The target is a bacterial 4Fe-4S ferredoxin-type domain-containing protein.

Target sequence: MKNKTAKPKIDIERCKGCLLCVSVCPGKALALSGELNERGLRYVILKDTDKCTGCGMCALVCPDCAIEIKS

Starting nanobody, numbered sequentially along the chain: QVQLVESGGGLVQAGGSLRLSCAASGSISNIALMGWYRQAPGKERELVAAINRRGRTKYADSVKGRFTISRDNAKNTVYLQMNSLKPEDTAVYYCNFYDDYPDGGEYRFGIYWGKGTPVTVSS

Here is the predicted structure of the unmutated complex.
Amino acid sequence: MKNKTAKPKIDIERCKGCLLCVSVCPGKALALSGELNERGLRYVILKDTDKCTGCGMCALVCPDCAIEIKS
Amino acid sequence: QVQLVESGGGLVQAGGSLRLSCAASGSISNIALMGWYRQAPGKERELVAAINRRGRTKYADSVKGRFTISRDNAKNTVYLQMNSLKPEDTAVYYCNFYDDYPDGGEYRFGIYWGKGTPVTVSS
């Protein structure tokens, strides 16, 4: 049986790289990328999918509404 | 220097209600998330409720329907209305704020914790 865990999907163009989602994530599954979006801002990525518990705190904290939890 | 000050805890009988408050003092202006955590003796600290700047909330399953989180942005204050309290709700309750206007640079942000307010629910 596959275990479906809802995972964050990050809209990289909305993200400003403030790192609140990285700080609130209990599994430390998120990290700041080394890349720039089209607005010249660094954005957050889901670095380690296996550490994500699907809790949704990252989406809740994001001030830019850049994160959606999808399964 | 930001300090979080909780109030409203205490001793209450099962089935009763308490309202917790937590206010920020000092220079804080753009709080993205306010939350309440609790820690019972011998247990890990757990999320109770959180509310973001837009009013979206998340609750622990154990408190849904009984607890209500709200915030007053003008006062930088978060509230937790706790109804139908059970002995299992006995814990120290901590408020927690996430501020997305970090001082001095791109990778700075504010995370603040209160000192905690004890709640005891007797049977």
């Amino acid at each position: 049986m596959k275990n479906k865990t809802a995972k964050p999907k990050i809209d990289i163009e909305r993200c400003k790289g403030c790192l609140l989602c990285v700080s609130v994530c209990p599994g430390k599954a998120l990290a700041l990328s080394g890349e720039l979006n089209e607005r010249g801002l660094r954005y957050v990525i889901l670095k380690d999918t296996d550490k994500c518990t699907g809790c949704g705190m990252c989406a809740l904290v994001c001030p830019d509404c850049a994160i959606e939890i999808k399964s | 220097q930001v300090q979080l000050v909780e109030s409203g805890g205490g001793l209450v009988q099962a089935g009763g209600s308490l309202r917790l408050s937590c206010a920020a003092s000092g220079s804080i202006s753009n709080i993205a998330l306010m939350g309440w955590y609790r820690q019972a003796p011998g247990k890990e600290r757990e999320l109770v409720a959180a509310i973001n700047r837009r009013g979206r909330t998340k609750y622990a399953d154990s408190v849904k329907g009984r607890f209500t989180i709200s915030r007053d942005n003008a006062k930088n204050t978060v509230y937790l209305q706790m109804n139908s309290l059970k002995p299992e709700d006995t814990a120290v309750y901590y408020c927690n704020f996430y501020d997305d206007y970090p001082d001095g640079g791109e990778y700075r942000f504010g995370i603040y914790w209160g000192k905690g307010t004890p709640v005891t629910v007797s049977s």

Nothing here is measured in a lab: structures and outcomes alike are computational predictions.

The first candidate makes the CDR2 substitutions Asn52→Leu and Arg56→Tyr. Asn52 lies against the target's Leu60 and hydrogen-bonds to its backbone, while Arg56 only grazes it. Scored the variant; predicted verdict, strongly detrimental. No reliable pose emerges. Leucine cannot make the hydrogen bond, a plausible cause, though the two substitutions are not separated here.

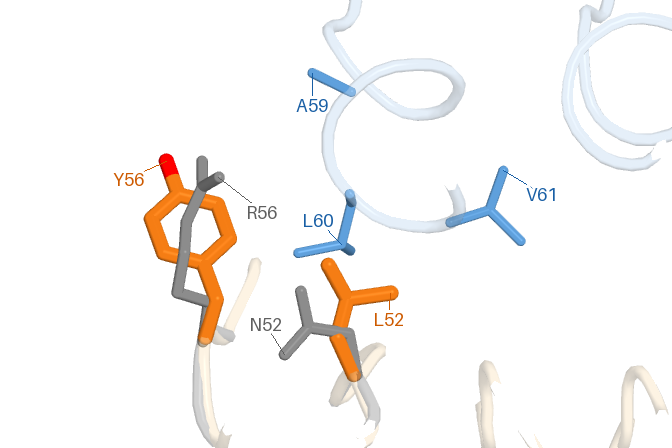
Asn52→Leu and Arg56→Tyr overlaid on the earlier pose near target Ala59, Leu60 and Val61, with old side chains gray, new ones orange and target residues blue. Throughout, dashed lines are the polar contacts of just the one model drawn; the discussion ignores those that don't recur across predictions.

Next come Arg54→Lys in CDR2 and Tyr107→His in CDR3. Arg54 rests on target Cys65; Tyr107 contacts target Leu19 and Leu32 and hydrogen-bonds to Arg42. Bottom line: predicted binding is essentially unaffected, and the starting design stays. Lys54 hardly reaches Cys65, and His107 lies against target Lys16 instead, suggesting that the original contacts are replaceable.

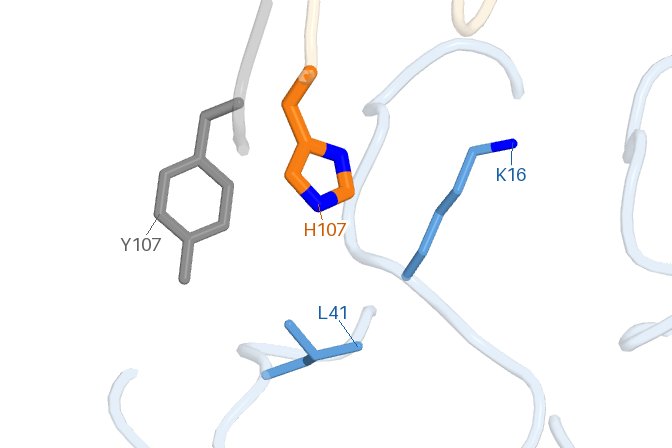
Tyr107→His near target Lys16 and Leu41, with the old binder overlaid on the new pose.

Ala32→Glu lengthens a CDR1 residue that just brushes target Leu20 and Val61. Where this substitution is made, predicted affinity is preserved, and it is not adopted. Glu32 reaches target Val61 and Pro63, but the added contact may be offset by placing a charge against nonpolar groups.

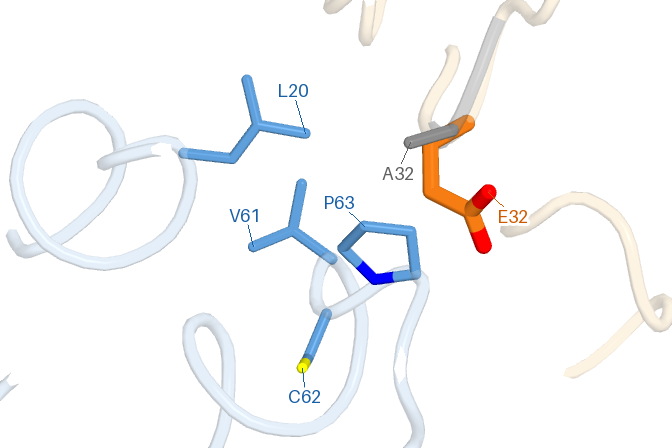
Ala32→Glu beside target Leu20, Val61, Cys62 and Pro63.

Asp100→Leu and Phe109→His both alter CDR3. Asp100 forms a salt bridge with target Lys16 and touches Leu20 and Pro63; Phe109 sits on target Leu19 and Leu20. Scored the pair; predicted verdict, beneficial, making this the best design so far. Leu100 gives up the salt bridge and nestles against Cys18, Leu20 and Pro63. His109 keeps both leucine contacts and adds hydrogen bonds to target Ser23 and the Cys18 backbone. A greasier side chain at one position and a hydrogen-bonding ring at the other could each contribute.

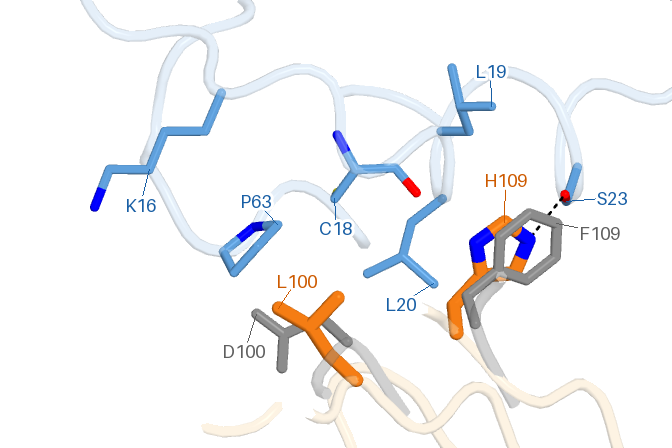
Asp100→Leu and Phe109→His with target Lys16, Cys18, Leu19, Leu20, Ser23 and Pro63.

Asn52→Leu is now tried alone, replacing the amide that bonds to the backbone of target Leu60. Bottom line: far poorer predicted binding, so Asn52 stays. Again the complex cannot be placed with confidence. Leucine is close to asparagine in size, which points to the lost hydrogen bond rather than to crowding.

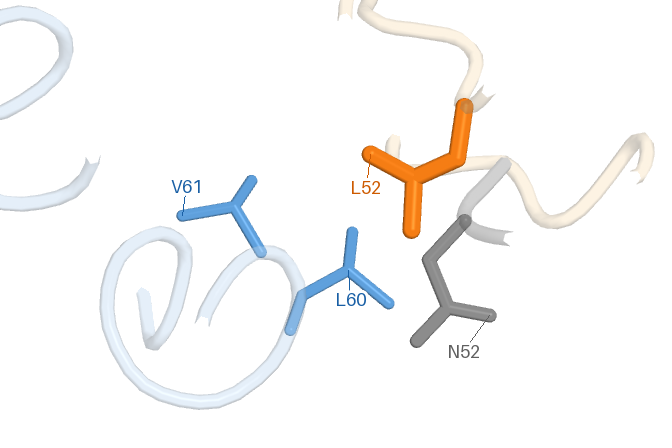
Asn52→Leu next to target Leu60 and Val61.

The next candidate combines Asn52→Gln with Leu100→Phe. Asn52 holds the target's Leu60 backbone, and Leu100 fits against target Cys18, Leu20 and Pro63. With both made, predicted affinity falls steeply, and the pair is dropped. There is no trustworthy pose to inspect. Glutamine's extra carbon may misplace the amide, or phenylalanine may be too bulky.

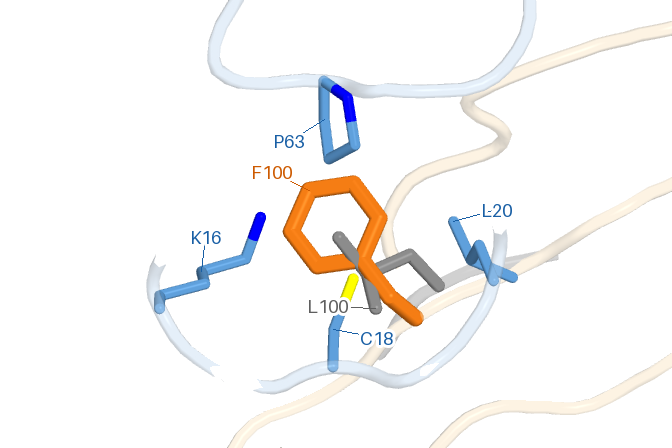
Leu100→Phe among target Lys16, Cys18, Leu20 and Pro63.

Leu33→Phe in CDR1 comes with Lys58→Tyr in CDR2. Leu33 leans on target Leu60 and Val61; Lys58 contacts target Cys55 and Met57 and hydrogen-bonds to the Cys55 backbone. Scored the variant; predicted verdict, strongly detrimental, and neither is kept. No dependable pose results. Phenylalanine may crowd the target's helix, and tyrosine may be unable to reproduce lysine's bond.

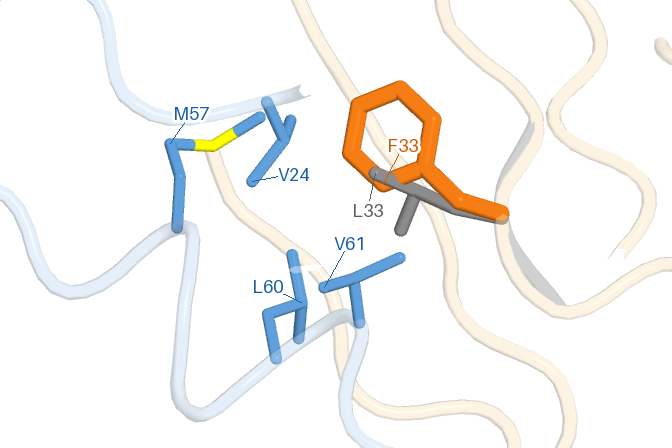
Leu33→Phe overlaid on the earlier pose, with target Val24, Met57, Leu60 and Val61.

Ala32→Phe and Arg56→Gln replace two marginal contacts, Ala32 with target Leu20 and Val61, and Arg56 with target Leu60. Bottom line: poorer predicted binding, and both are set aside. Phe32 meets Leu20 and Pro63, the binder's Leu100 loses Pro63, and Gln56 still only skims Leu60. The ring may fit poorly, or arginine's charge may be missed.

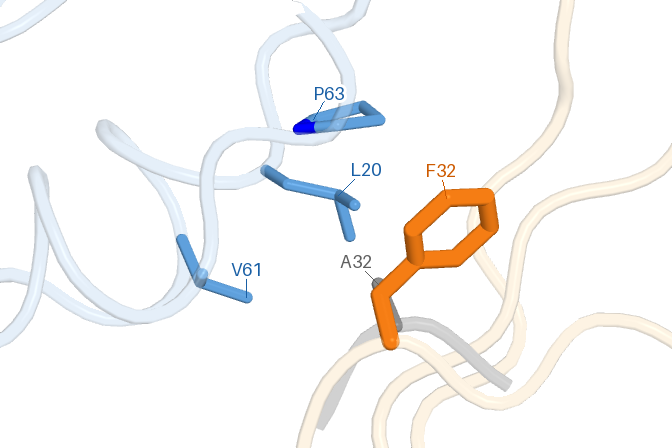
Ala32→Phe near target Leu20, Val61 and Pro63.

Ala32→Glu returns, now alongside Leu100 and His109, with the alanine still only lightly touching target Leu20 and Val61. Where it is made in this background, predicted affinity climbs, giving a new best design so far. Glu32 lies on Leu20 and Pro63, Leu100 lets go of Pro63, and the binder's Tyr107 gains target Cys18. Why does the same substitution fare differently now? Asp100 once touched this same patch, so its removal may spare glutamate a neighbouring negative charge.

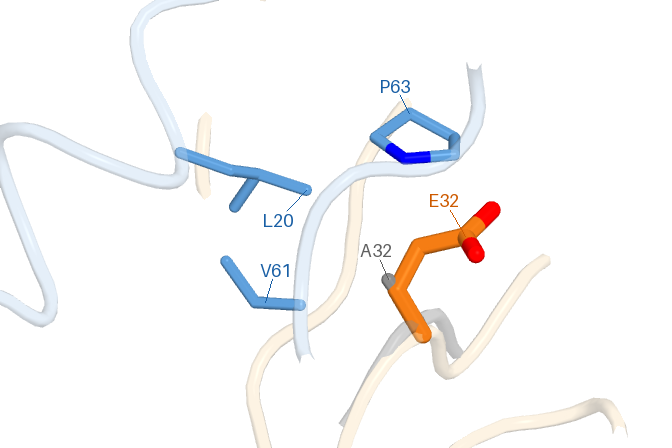
Ala32→Glu with target Leu20, Val61 and Pro63.

Lys58→Tyr is tested by itself, at the residue that bonds to the target's Cys55 backbone and touches Cys55 and Met57. Scored the variant; predicted verdict, detrimental, so lysine remains. Tyr58 retains only Met57. A rigid ring probably cannot steer a hydrogen-bond donor to the backbone as a flexible lysine can.

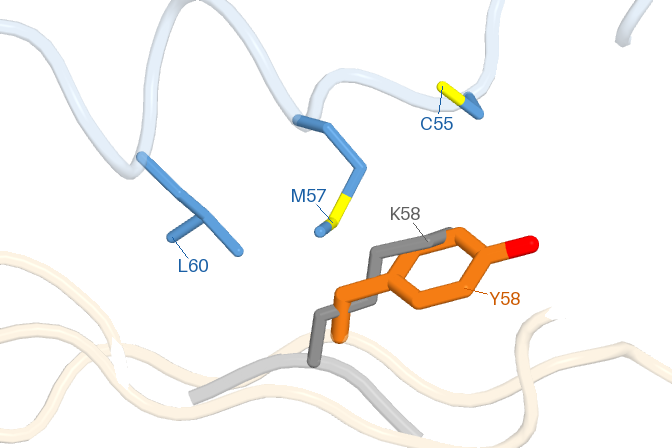
Lys58→Tyr beside target Cys55, Met57 and Leu60.

Glu106→Trp and Tyr107→Met change neighbours in CDR3. Glu106 has no consistent partner, while Tyr107 now rests on target Lys16 and Cys18. Bottom line: poorer predicted binding, and the pair is discarded. Trp106 finds no partner either, and Met107 keeps only Lys16, although Leu100 regains target Pro63. Losing the ring against Cys18 may matter, as may an unpartnered tryptophan in the loop.

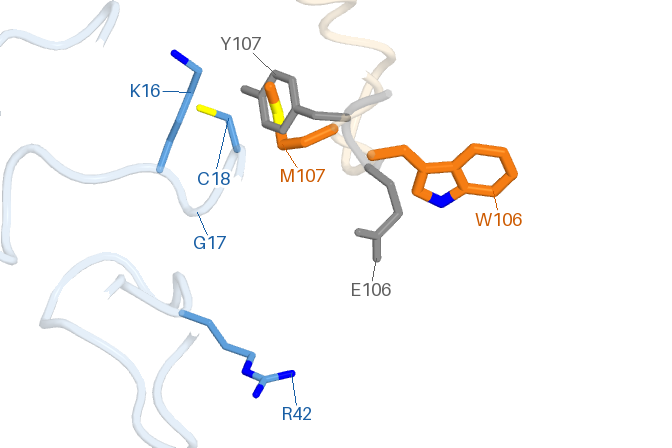
Glu106→Trp and Tyr107→Met near target Lys16, Gly17, Cys18 and Arg42.

Glu32→Ala is paired with Arg56→Gln. Glu32 covers target Leu20 and Pro63, and Arg56 is at the fringe of target Leu60. Where both are made, predicted affinity slips, so neither is retained. Ala32 scarcely reaches Leu20 and Val61, Gln56 remains peripheral, and Leu100 recovers Pro63. This is consistent with undoing glutamate's earlier gain, although Gln56 could share the cost.

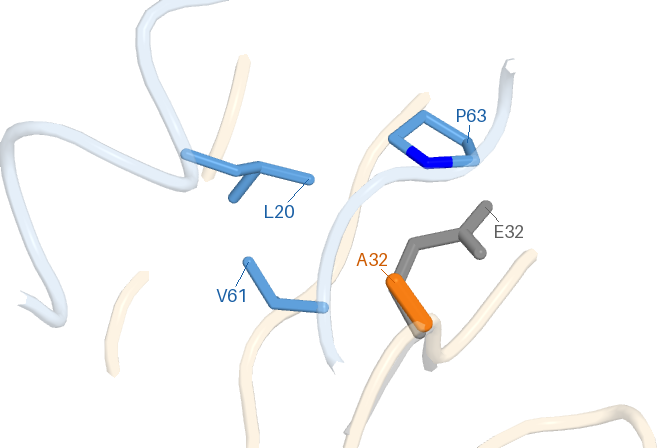
Glu32→Ala with target Leu20, Val61 and Pro63.

Leu100→Pro replaces the CDR3 side chain that sits against target Cys18 and Leu20. Scored the variant; predicted verdict, strongly detrimental, and leucine stays. The prediction settles on no convincing pose. Proline has less reach and restricts the backbone, so it likely both removes contact and distorts the loop.

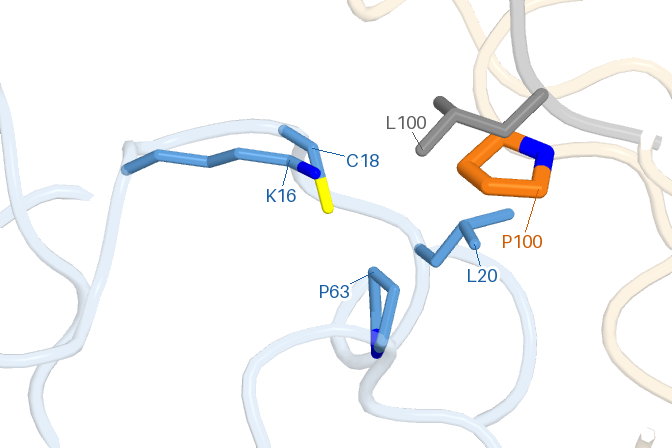
Leu100→Pro overlaid on the earlier pose, with target Lys16, Cys18, Leu20 and Pro63.

Tyr98→Trp and Tyr107→Arg exchange two CDR3 tyrosines. Tyr98 lies along the target's helix at Leu20, Ser23 and Val24, and Tyr107 against target Lys16 and Cys18. Bottom line: much poorer predicted binding, and both tyrosines remain. Trp98 keeps Ser23 and Val24 but loses Leu20, while Arg107 makes only glancing contact. The larger ring may sit badly on the helix, and arginine may be repelled by Lys16.

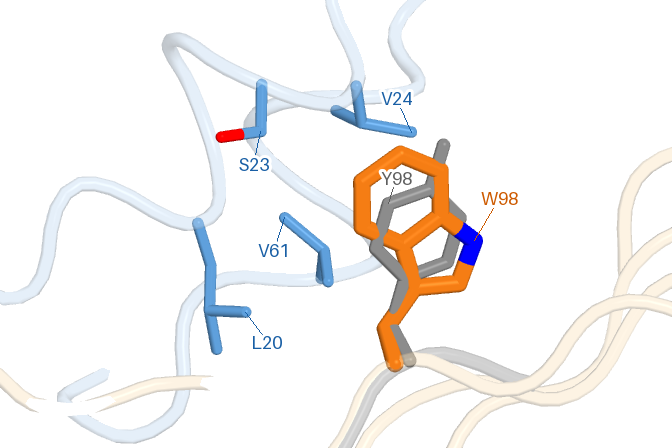
Tyr98→Trp against target Leu20, Ser23, Val24 and Val61.

Lys58→Trp revisits the side chain that touches target Cys55 and Met57 and bonds to the Cys55 backbone. Where it is made, predicted affinity drops sharply, and the candidate is dropped. No credible pose is found. Like tyrosine, tryptophan probably cannot supply the bond, and its greater bulk may also obstruct the approach.

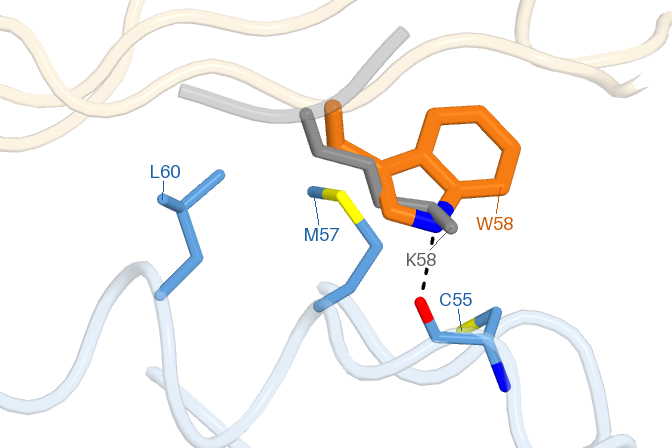
Lys58→Trp near target Cys55, Met57 and Leu60.

Lys58→Arg comes together with Asp103→Tyr in CDR3. Lys58 has the same hold on target Cys55 and Met57, and Asp103 makes no lasting contact. Scored the pair; predicted verdict, beneficial, and this becomes the best design so far. Arg58 keeps the backbone bond and the Cys55 contact but leaves Met57. Tyr103 stays clear of the target, while Leu100 regains target Pro63 and His109 adds packing against target Ser23. Arginine, a long and flexible donor like lysine, plausibly suits the site, but an indirect effect of Tyr103 on the loop is also possible.

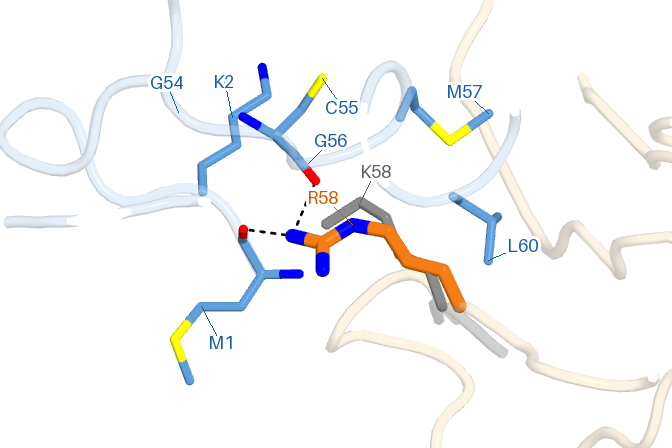
Lys58→Arg with target Met1, Lys2, Gly54, Cys55, Gly56, Met57 and Leu60.

Glu106→Ser and Gly110→Ala both fall in CDR3. Glu106 now brushes target Arg42, and Gly110 has no regular contact. Bottom line: far poorer predicted binding, so neither is carried forward. Ser106 faintly touches target Lys16, Ala110 touches nothing consistently, and Tyr107 loses Lys16. These small shifts do not explain so large a drop; the loop may need glycine's flexibility or glutamate's charge.

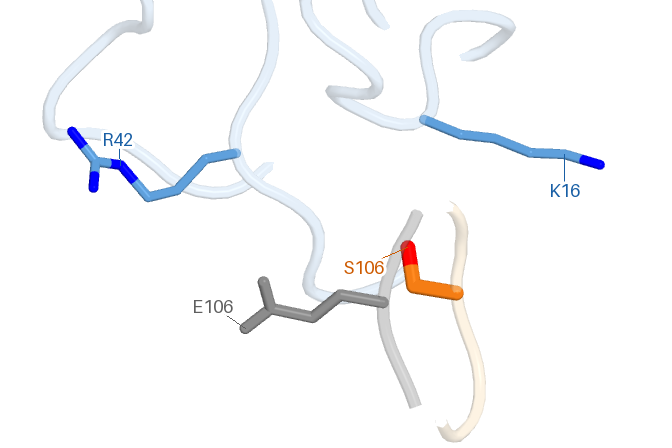
Glu106→Ser near target Lys16 and Arg42.

The best design overall carries Ala32→Glu, Lys58→Arg, Asp100→Leu, Asp103→Tyr and Phe109→His. It is predicted to bind far better than the starting nanobody, with a confidently modelled interface.

Final sequence: QVQLVESGGGLVQAGGSLRLSCAASGSISNIELMGWYRQAPGKERELVAAINRRGRTRYADSVKGRFTISRDNAKNTVYLQMNSLKPEDTAVYYCNFYDLYPYGGEYRHGIYWGKGTPVTVSS

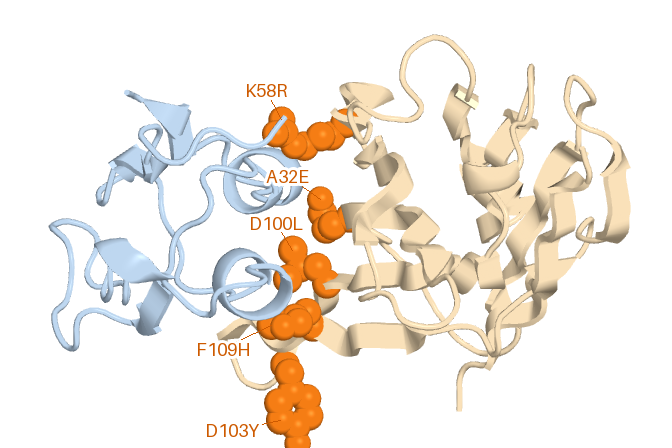
The final complex, with the target pale blue, the binder pale orange and the side chains that differ from the start as orange spheres.

For this target, the predictions favor close nonpolar packing combined with hydrogen bonds to the target's backbone. The binder's Leu33, Leu47 and Ala50 cover the target helix bearing Met57, Leu60 and Val61. Its Tyr98, Leu100 and Tyr107 cover the target stretch from Lys16 to Val24, with Leu100 also reaching Pro63. Glutamate at binder position 32 helps beside target Leu20, but only in the design that already has Leu100 and His109.

The favored hydrogen bonds to the target come from a short amide, Asn52, to Leu60; a long basic side chain at position 58 to Cys55; and His109 to Cys18 and Ser23. Arg54 also bonds to the target's Pro63 backbone in the final model.

The predictions argue against leucine at binder position 52, aromatic rings at 58 and proline at 100. Larger rings at 32, 33, 98 and 100, methionine or arginine at 107, and changes at 106 and 110 also call for caution, though each was tried only alongside another substitution.